# Redesigning a minibinder against an Actinomycetota carbonic anhydrase

The target was a carbonic anhydrase from Actinomycetota.

Target sequence: MVVVFEELLQGNKEYCQSFDLGSLDAKAKKGLGLVTCIDTRIEPLTMLGIAPGDAKILRNAGGRVTQDVERSLVLATTFLGVKYIVVMHHSQCALANSSDEKVRSDLNESQLAATKDWEFLTMPDPMEALRQDVARLRAFDGLKGSIDIEGWLYNVRSGQIDRVIPFDQDTN

Starting binder sequence: REDLEAARDEDWGFWLRLLLAAMDRFPEDAEAYRALYNAIAGSGEISDEDYEEAVRVYRRLRA

Predicted starting complex, target first:
């Protein structure tokens, strides 16, 4: 929709009128790297009471730990001030309790051809998916430093977060 | 002391942590507890039926 793009740019003109973030650098001032879903109900900064510049926010479908997430976190822990990581999945996720076969059943011929042999990283067992994602990062030697890594679950119905997989050295 | 009805809708995470503990404590029943965990985690709520089962899990852990 062409009108939608013009409206977004008008919103940006308004944003510029009160813009005051120009002194921030690229480092995460609070040391947080967050990996989470693209779900539109997640607002990472406001839900944690933090501000622009405080954290690195990585998002993909499902909040999954992929090779590209690993690549980004190598850079984030090495150069961008990330000192601890949270993988956060959420309730009512489109990929939860689903399978790659179910995803493919809704794709048209062009989409199927373009995504032949893909893994969509659906989560038939959502609890296991979070455990595997956290375990993958904890076992990954490419992160700089001793990085505490947790797994969280965000409830899109209430805004509540639970620390499903806390790190071993600090239990709340 | 059991004040579980007060906690039912106010602390969704309590039930998730409870079920994780139950899976560790009672590995012979871990598959059933995982299914209940995934139901509560997935919906973002706790149905009457799931609540009754979760309360039984709470009591088992305290026994």

All structures and outcomes described here were computed, and none was measured in the laboratory.

## Step 1: L16F

L16F reduced predicted binding. Leu16, in the binder's second helix, had only brushed the target's Leu153 and Asp162. With phenylalanine there, the complex could not be modelled reliably, so any difficulty with the larger, stiffer ring remained conjecture. The starting design stayed the running best.

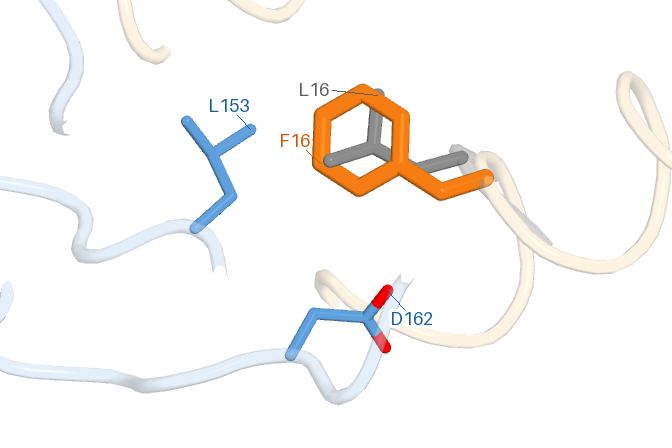
L16F near the target's Leu153 and Asp162, with the old side chain in gray, the new one in orange and target residues in blue. Here and below, any dashes link polar atoms that lie close in one sampled model; the text counts only contacts that most of the models share.

## Step 2: G13I+Y37W+E45D

With G13I+Y37W+E45D, predicted binding was greatly reduced, and the swaps were discarded. The binder's Gly13 had lain near the target's Gln160 and Asp162, Tyr37 had rested against Met127, and Glu45 had formed a salt bridge with Arg157. The variant had no dependable placement on the target. Added bulk at 13 or 37 could have crowded the interface, but no swap could be singled out.

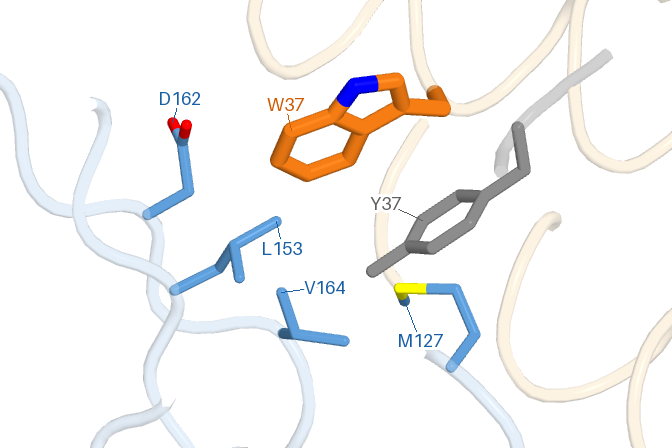
Y37W beside the target's Met127, Leu153, Asp162 and Val164.

## Step 3: E10F

E10F left predicted binding essentially unchanged. Glu10, in the binder's first helix, hydrogen-bonded to the target's Gln160 through its backbone, and Phe10 did the same. A main-chain bond can survive a complete change of side-chain chemistry, which probably explained the tolerance. Glutamate was retained.

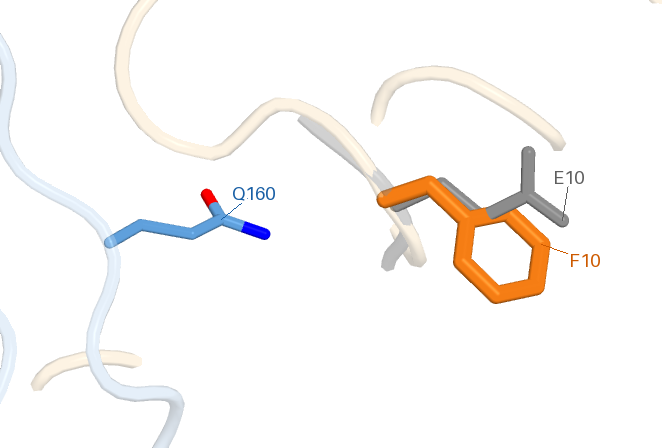
E10F next to the target's Gln160.

## Step 4: R17Q

R17Q improved predicted binding and became the running best. Arg17, in the binder's second helix, had formed a salt bridge with the target's Asp162. Gln17 instead lay against that aspartate, hydrogen-bonded to it and also bonded to the backbone of Arg163. The binder's Leu16 settled against Asp162 too, although its Arg34 lost a salt bridge to Glu128.

The shorter, neutral amide can both donate and accept hydrogen bonds, and it apparently suited this target strand better than a long, charged side chain.

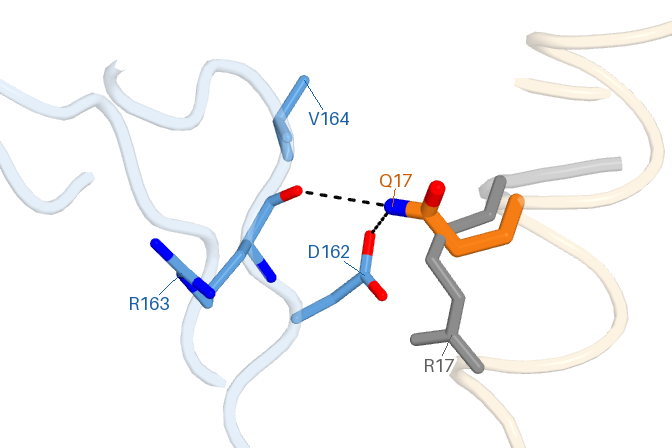
R17Q with the target's Asp162, Arg163 and Val164.

## Step 5: E10D+W12Y+E45L

Predicted binding was reduced by E10D+W12Y+E45L, so the running best stood. The binder's Trp12 had covered the target's Leu153, Tyr154, Asn155 and Gln160, with a backbone hydrogen bond to the last. The smaller Tyr12 kept only the contact with Asn155. Asp10 lost the backbone bond to Gln160, and uncharged Leu45 merely grazed Arg157, where glutamate had made a salt bridge. Any of these losses could have contributed.

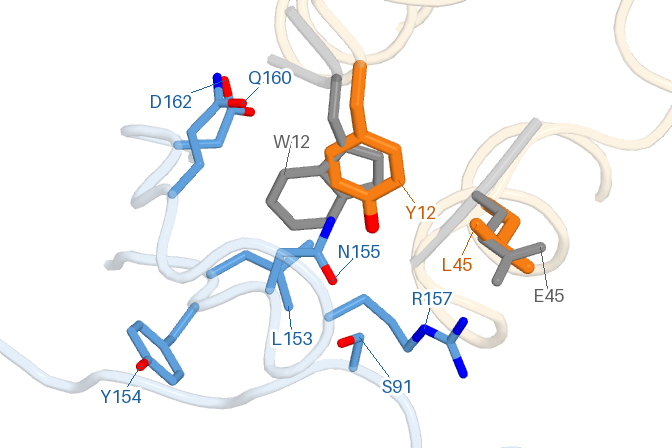
W12Y and E45L near the target's Leu153, Tyr154, Asn155, Arg157 and Gln160.

## Step 6: G42T+R56E

G42T+R56E gave improved predicted binding, and both swaps entered the running best. In the binder's third helix, Thr42 preserved glycine's main-chain hydrogen bond with the target's Gln92 and added a bond to Asn97. Position 56, in the fourth helix, made no lasting contact as either residue. Elsewhere, the binder's Arg34 regained its salt bridge with Glu128.

Threonine's hydroxyl offered a plausible advantage beside a polar target loop, but its effect could not be separated from the charge reversal at 56.

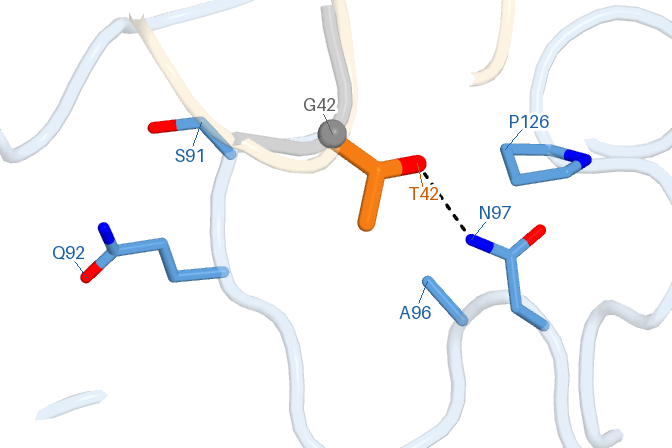
G42T among the target's Ser91, Gln92, Ala96, Asn97 and Pro126.

## Step 7: Q17R+T42G+R62Y

Q17R+T42G+R62Y reduced predicted binding and was dropped. The binder's Arg17 recovered the salt bridge to the target's Asp162 but gave up glutamine's bond to the Arg163 backbone, while Gly42 lost the bond to Asn97. Position 62 stayed clear of the target. Contacts also shifted around binder residues 10 to 12. The result was consistent with Gln17 and Thr42 being useful, although R62Y could have shared the blame.

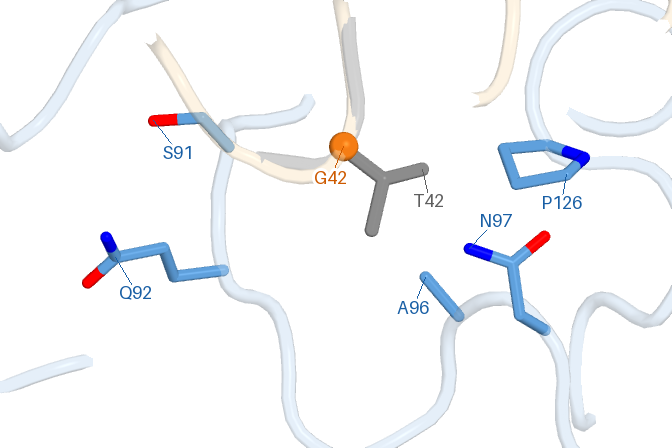
T42G by the target's Gln92, Ala96 and Asn97.

## Step 8: N38E

N38E alone greatly reduced predicted binding and was rejected. Asn38, in the binder's third helix, had hydrogen-bonded to the target's Asp125 and the backbone of Met127 while nestling against Pro126. The variant yielded no trustworthy complex. Glutamate is longer, lacks the amide's hydrogen-bond donor and would bring a negative charge toward Asp125, all likely disadvantages in this spot.

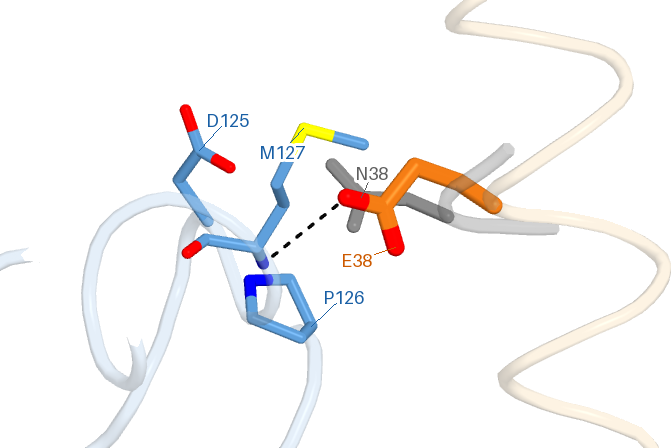
N38E facing the target's Asp125, Pro126 and Met127.

## Step 9: R1M+A7K

Predicted binding was about the same after R1M+A7K, and neither swap was kept. Both positions, near the binder's amino terminus, stayed off the target. Nearby, the binder's Glu10 and Trp12 gained backbone bonds to the target's Gln160 while Asp11 lost its bond there, and the Trp12 ring shifted from Gln160 and Asp162 toward Tyr154. These rearrangements seemed to matter little overall.

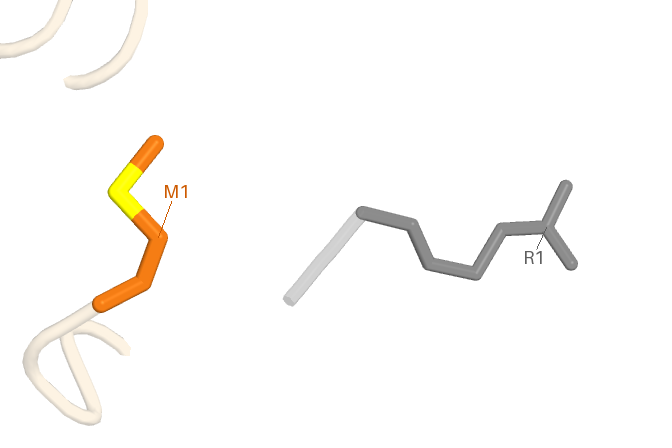
R1M, with the old binder laid onto the new pose and no target residue close enough to draw.

## Step 10: M23I+A39S+I46V

M23I+A39S+I46V improved predicted binding, making this variant the running best. Ile23, in the binder's second helix, leaned on the target's Met127 as methionine had. Position 39 in the third helix and position 46 in the following loop had no persistent target contact before or after.

Residues 10 to 12 rearranged as in step 9, where that shift had brought no benefit. The less flexible isoleucine may have suited Met127, but the contacts did not explain the gain.

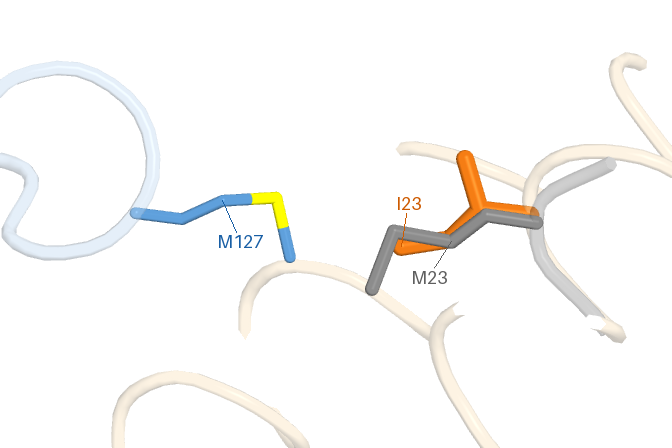
M23I against the target's Met127.

## Step 11: A35R+E52R

A35R+E52R left predicted binding much as it was and was not carried forward. These positions, in the binder's third and fourth helices, did not engage the target in either form. The added positive charge apparently found no partner.

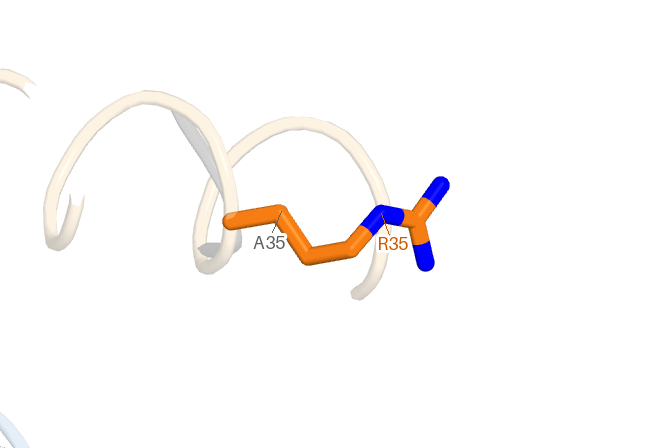
A35R, with no target residue near enough to be shown.

## Step 12: R62Y

On its own, R62Y reduced predicted binding, so arginine stayed. Neither residue at this position, near the binder's carboxyl terminus, made a lasting contact with the target, leaving the loss unexplained. The result also cautioned against blaming step 7 entirely on positions 17 and 42.

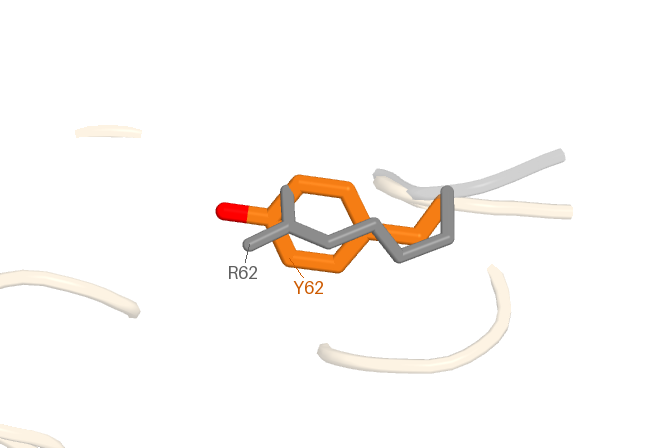
R62Y, with no target residue within drawing range.

## Step 13: D11T+W12T+Y37I

A large reduction in predicted binding followed D11T+W12T+Y37I, and the running best was retained. The binder's Asp11 had only skimmed the target's Gln160, but Trp12 had spanned Leu153, Tyr154 and Asn155, and Tyr37 had lain against Met127. No reliable arrangement emerged for the variant. Replacing both aromatic rings with small, branched side chains probably removed much of the packing surface, though their individual shares were unknown.

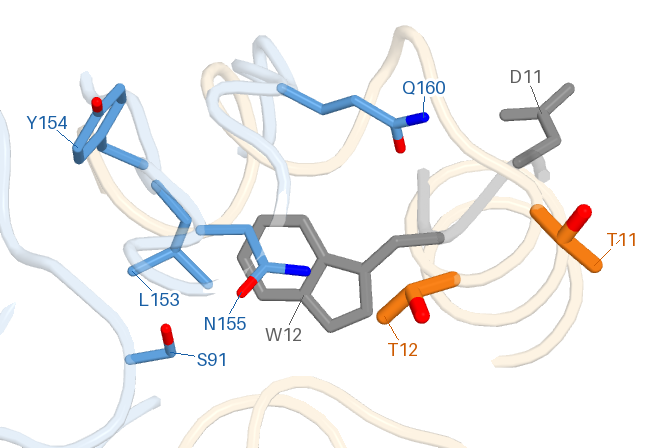
W12T and D11T, with the variant laid onto the earlier design's pose, near the target's Leu153, Tyr154, Asn155 and Gln160.

## Step 14: R8K+Q17R+T42G

R8K+Q17R+T42G greatly reduced predicted binding and was set aside. Binder position 8 remained away from the target. Arg17 lay against the target's Asp162 and formed a salt bridge with it, but again lacked the bond to the Arg163 backbone. The binder's Glu10 and Trp12 lost their backbone bonds to Gln160, while Asp11 gained a bond there and Arg34 pressed against Asp125.

Gly42 kept the main-chain bond with Gln92. Thr42 no longer showed a bond to Asn97 in the running best, so losing that bond could not account for the drop. Together with step 4, the result pointed toward glutamine at 17, without explaining the size of the loss.

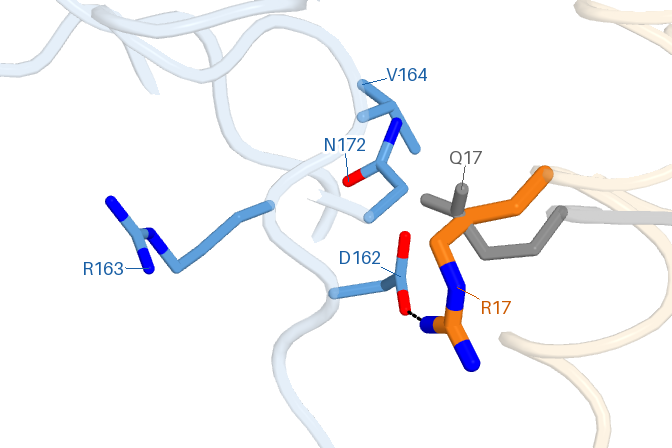
Q17R alongside the target's Asp162, Arg163 and Val164.

## Step 15: E10Q+L16F+A41Q

Under E10Q+L16F+A41Q, predicted binding was sharply reduced, and none of the swaps was adopted. The binder's Gln10 kept the backbone bond to the target's Gln160. Phe16 retained leucine's contact with Val164 and reached Leu153, which Gln41 and Tyr37 now also pressed against, while Trp12 met Ser91.

However, the binder's Gln17 lost its close fit against Asp162 and its bond to the Arg163 backbone. Extra bulk around Leu153 may have displaced it, suggesting that new packing can cost more than it gives.

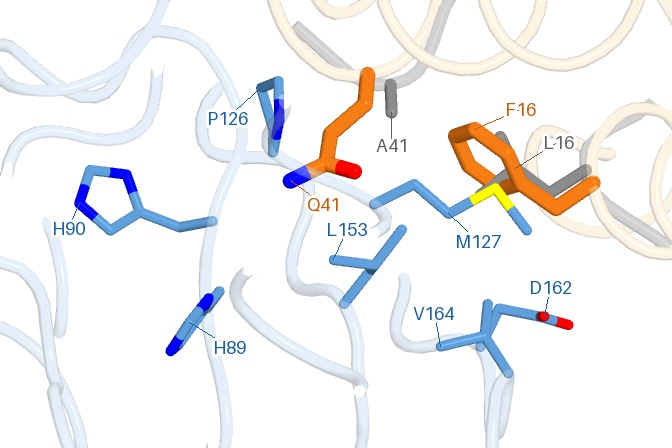
A41Q and L16F near the target's Leu153, Asp162 and Val164.

## Step 16: W12S+Q17W

W12S+Q17W also left predicted binding greatly reduced and was discarded. Serine removed the binder ring that had covered the target's Leu153 to Asn155, while tryptophan replaced the amide that had bonded to Asp162 and Arg163. The variant could not be placed with confidence. Either a gap at 12 or crowding at 17 could have been responsible.

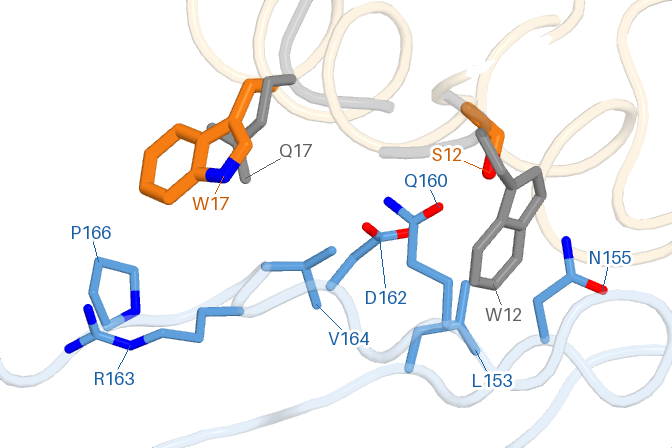
W12S and Q17W by the target's Leu153, Asn155, Asp162, Arg163 and Val164.

## Step 17: L20V+E45D

L20V+E45D reduced predicted binding and was not kept. Leu20, in the binder's second helix, had rested on the target's Met127 and Val164. The shorter valine hardly reached them, and the binder's Leu16 lost hold of Val164 too. Asp45 formed a salt bridge with Arg157, which Glu45 had by then only grazed, and the binder's Trp12 and Arg34 gained contact with Gln160 and Asp125, respectively. The lost hydrophobic packing probably outweighed these additions.

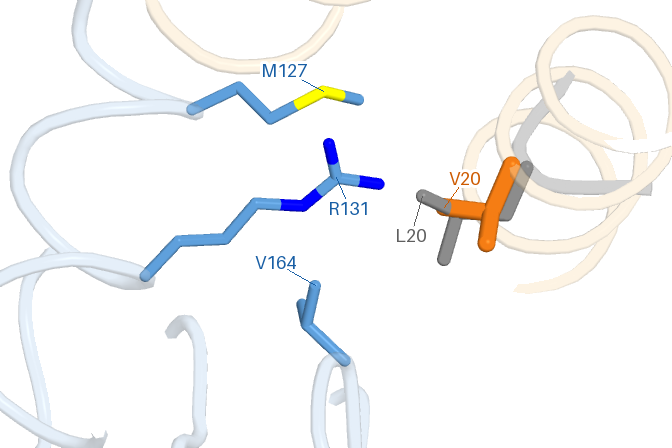
L20V near the target's Met127, Arg131 and Val164.

## The resulting design and what the target favors

The best design overall came from step 10 and carried R17Q+M23I+A39S+G42T+I46V+R56E. Its predicted binding was greatly improved over the start, and its interface was modelled with confidence.

Final binder sequence: REDLEAARDEDWGFWLQLLLAAIDRFPEDAEAYRALYNSIATSGEVSDEDYEEAVEVYRRLRA

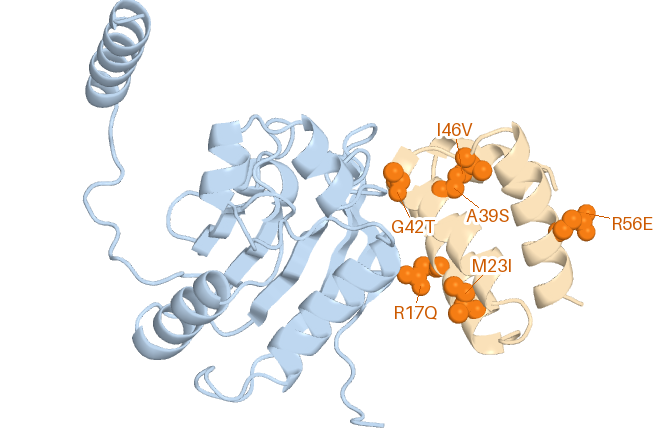
The whole final complex, with the target in pale blue, the binder in pale orange and side chains that differ from the start as orange spheres.

The predictions favored hydrophobic cover for the target's Met127 and Val164, supplied by the binder's Leu16, Leu20, Ile23 and Tyr37. They also favored a broad aromatic ring at binder position 12, across the target's Leu153 to Asn155, although every replacement of Trp12 came with other swaps.

The clearest polar preferences were for neutral amides: the binder's Gln17 at the target's Asp162 and Arg163, and its Asn38 at Asp125 and Met127. The binder's Arg34 paired with Asp125 and Glu128 despite lying near the positive Arg131, but was never varied. Backbone bonds from binder positions 10, 12 and 42 to 44 completed the interface with the target's Gln160, Gln92 and Asn155.

The predictions argued against phenylalanine at binder position 16, arginine at 17, glutamate at 38 and, for unclear reasons, tyrosine at 62. Less directly, they discouraged smaller side chains at 12 and 20 or replacing Tyr37. Overall, they favored snug packing and well-placed hydrogen bonds over added bulk or a salt bridge alone.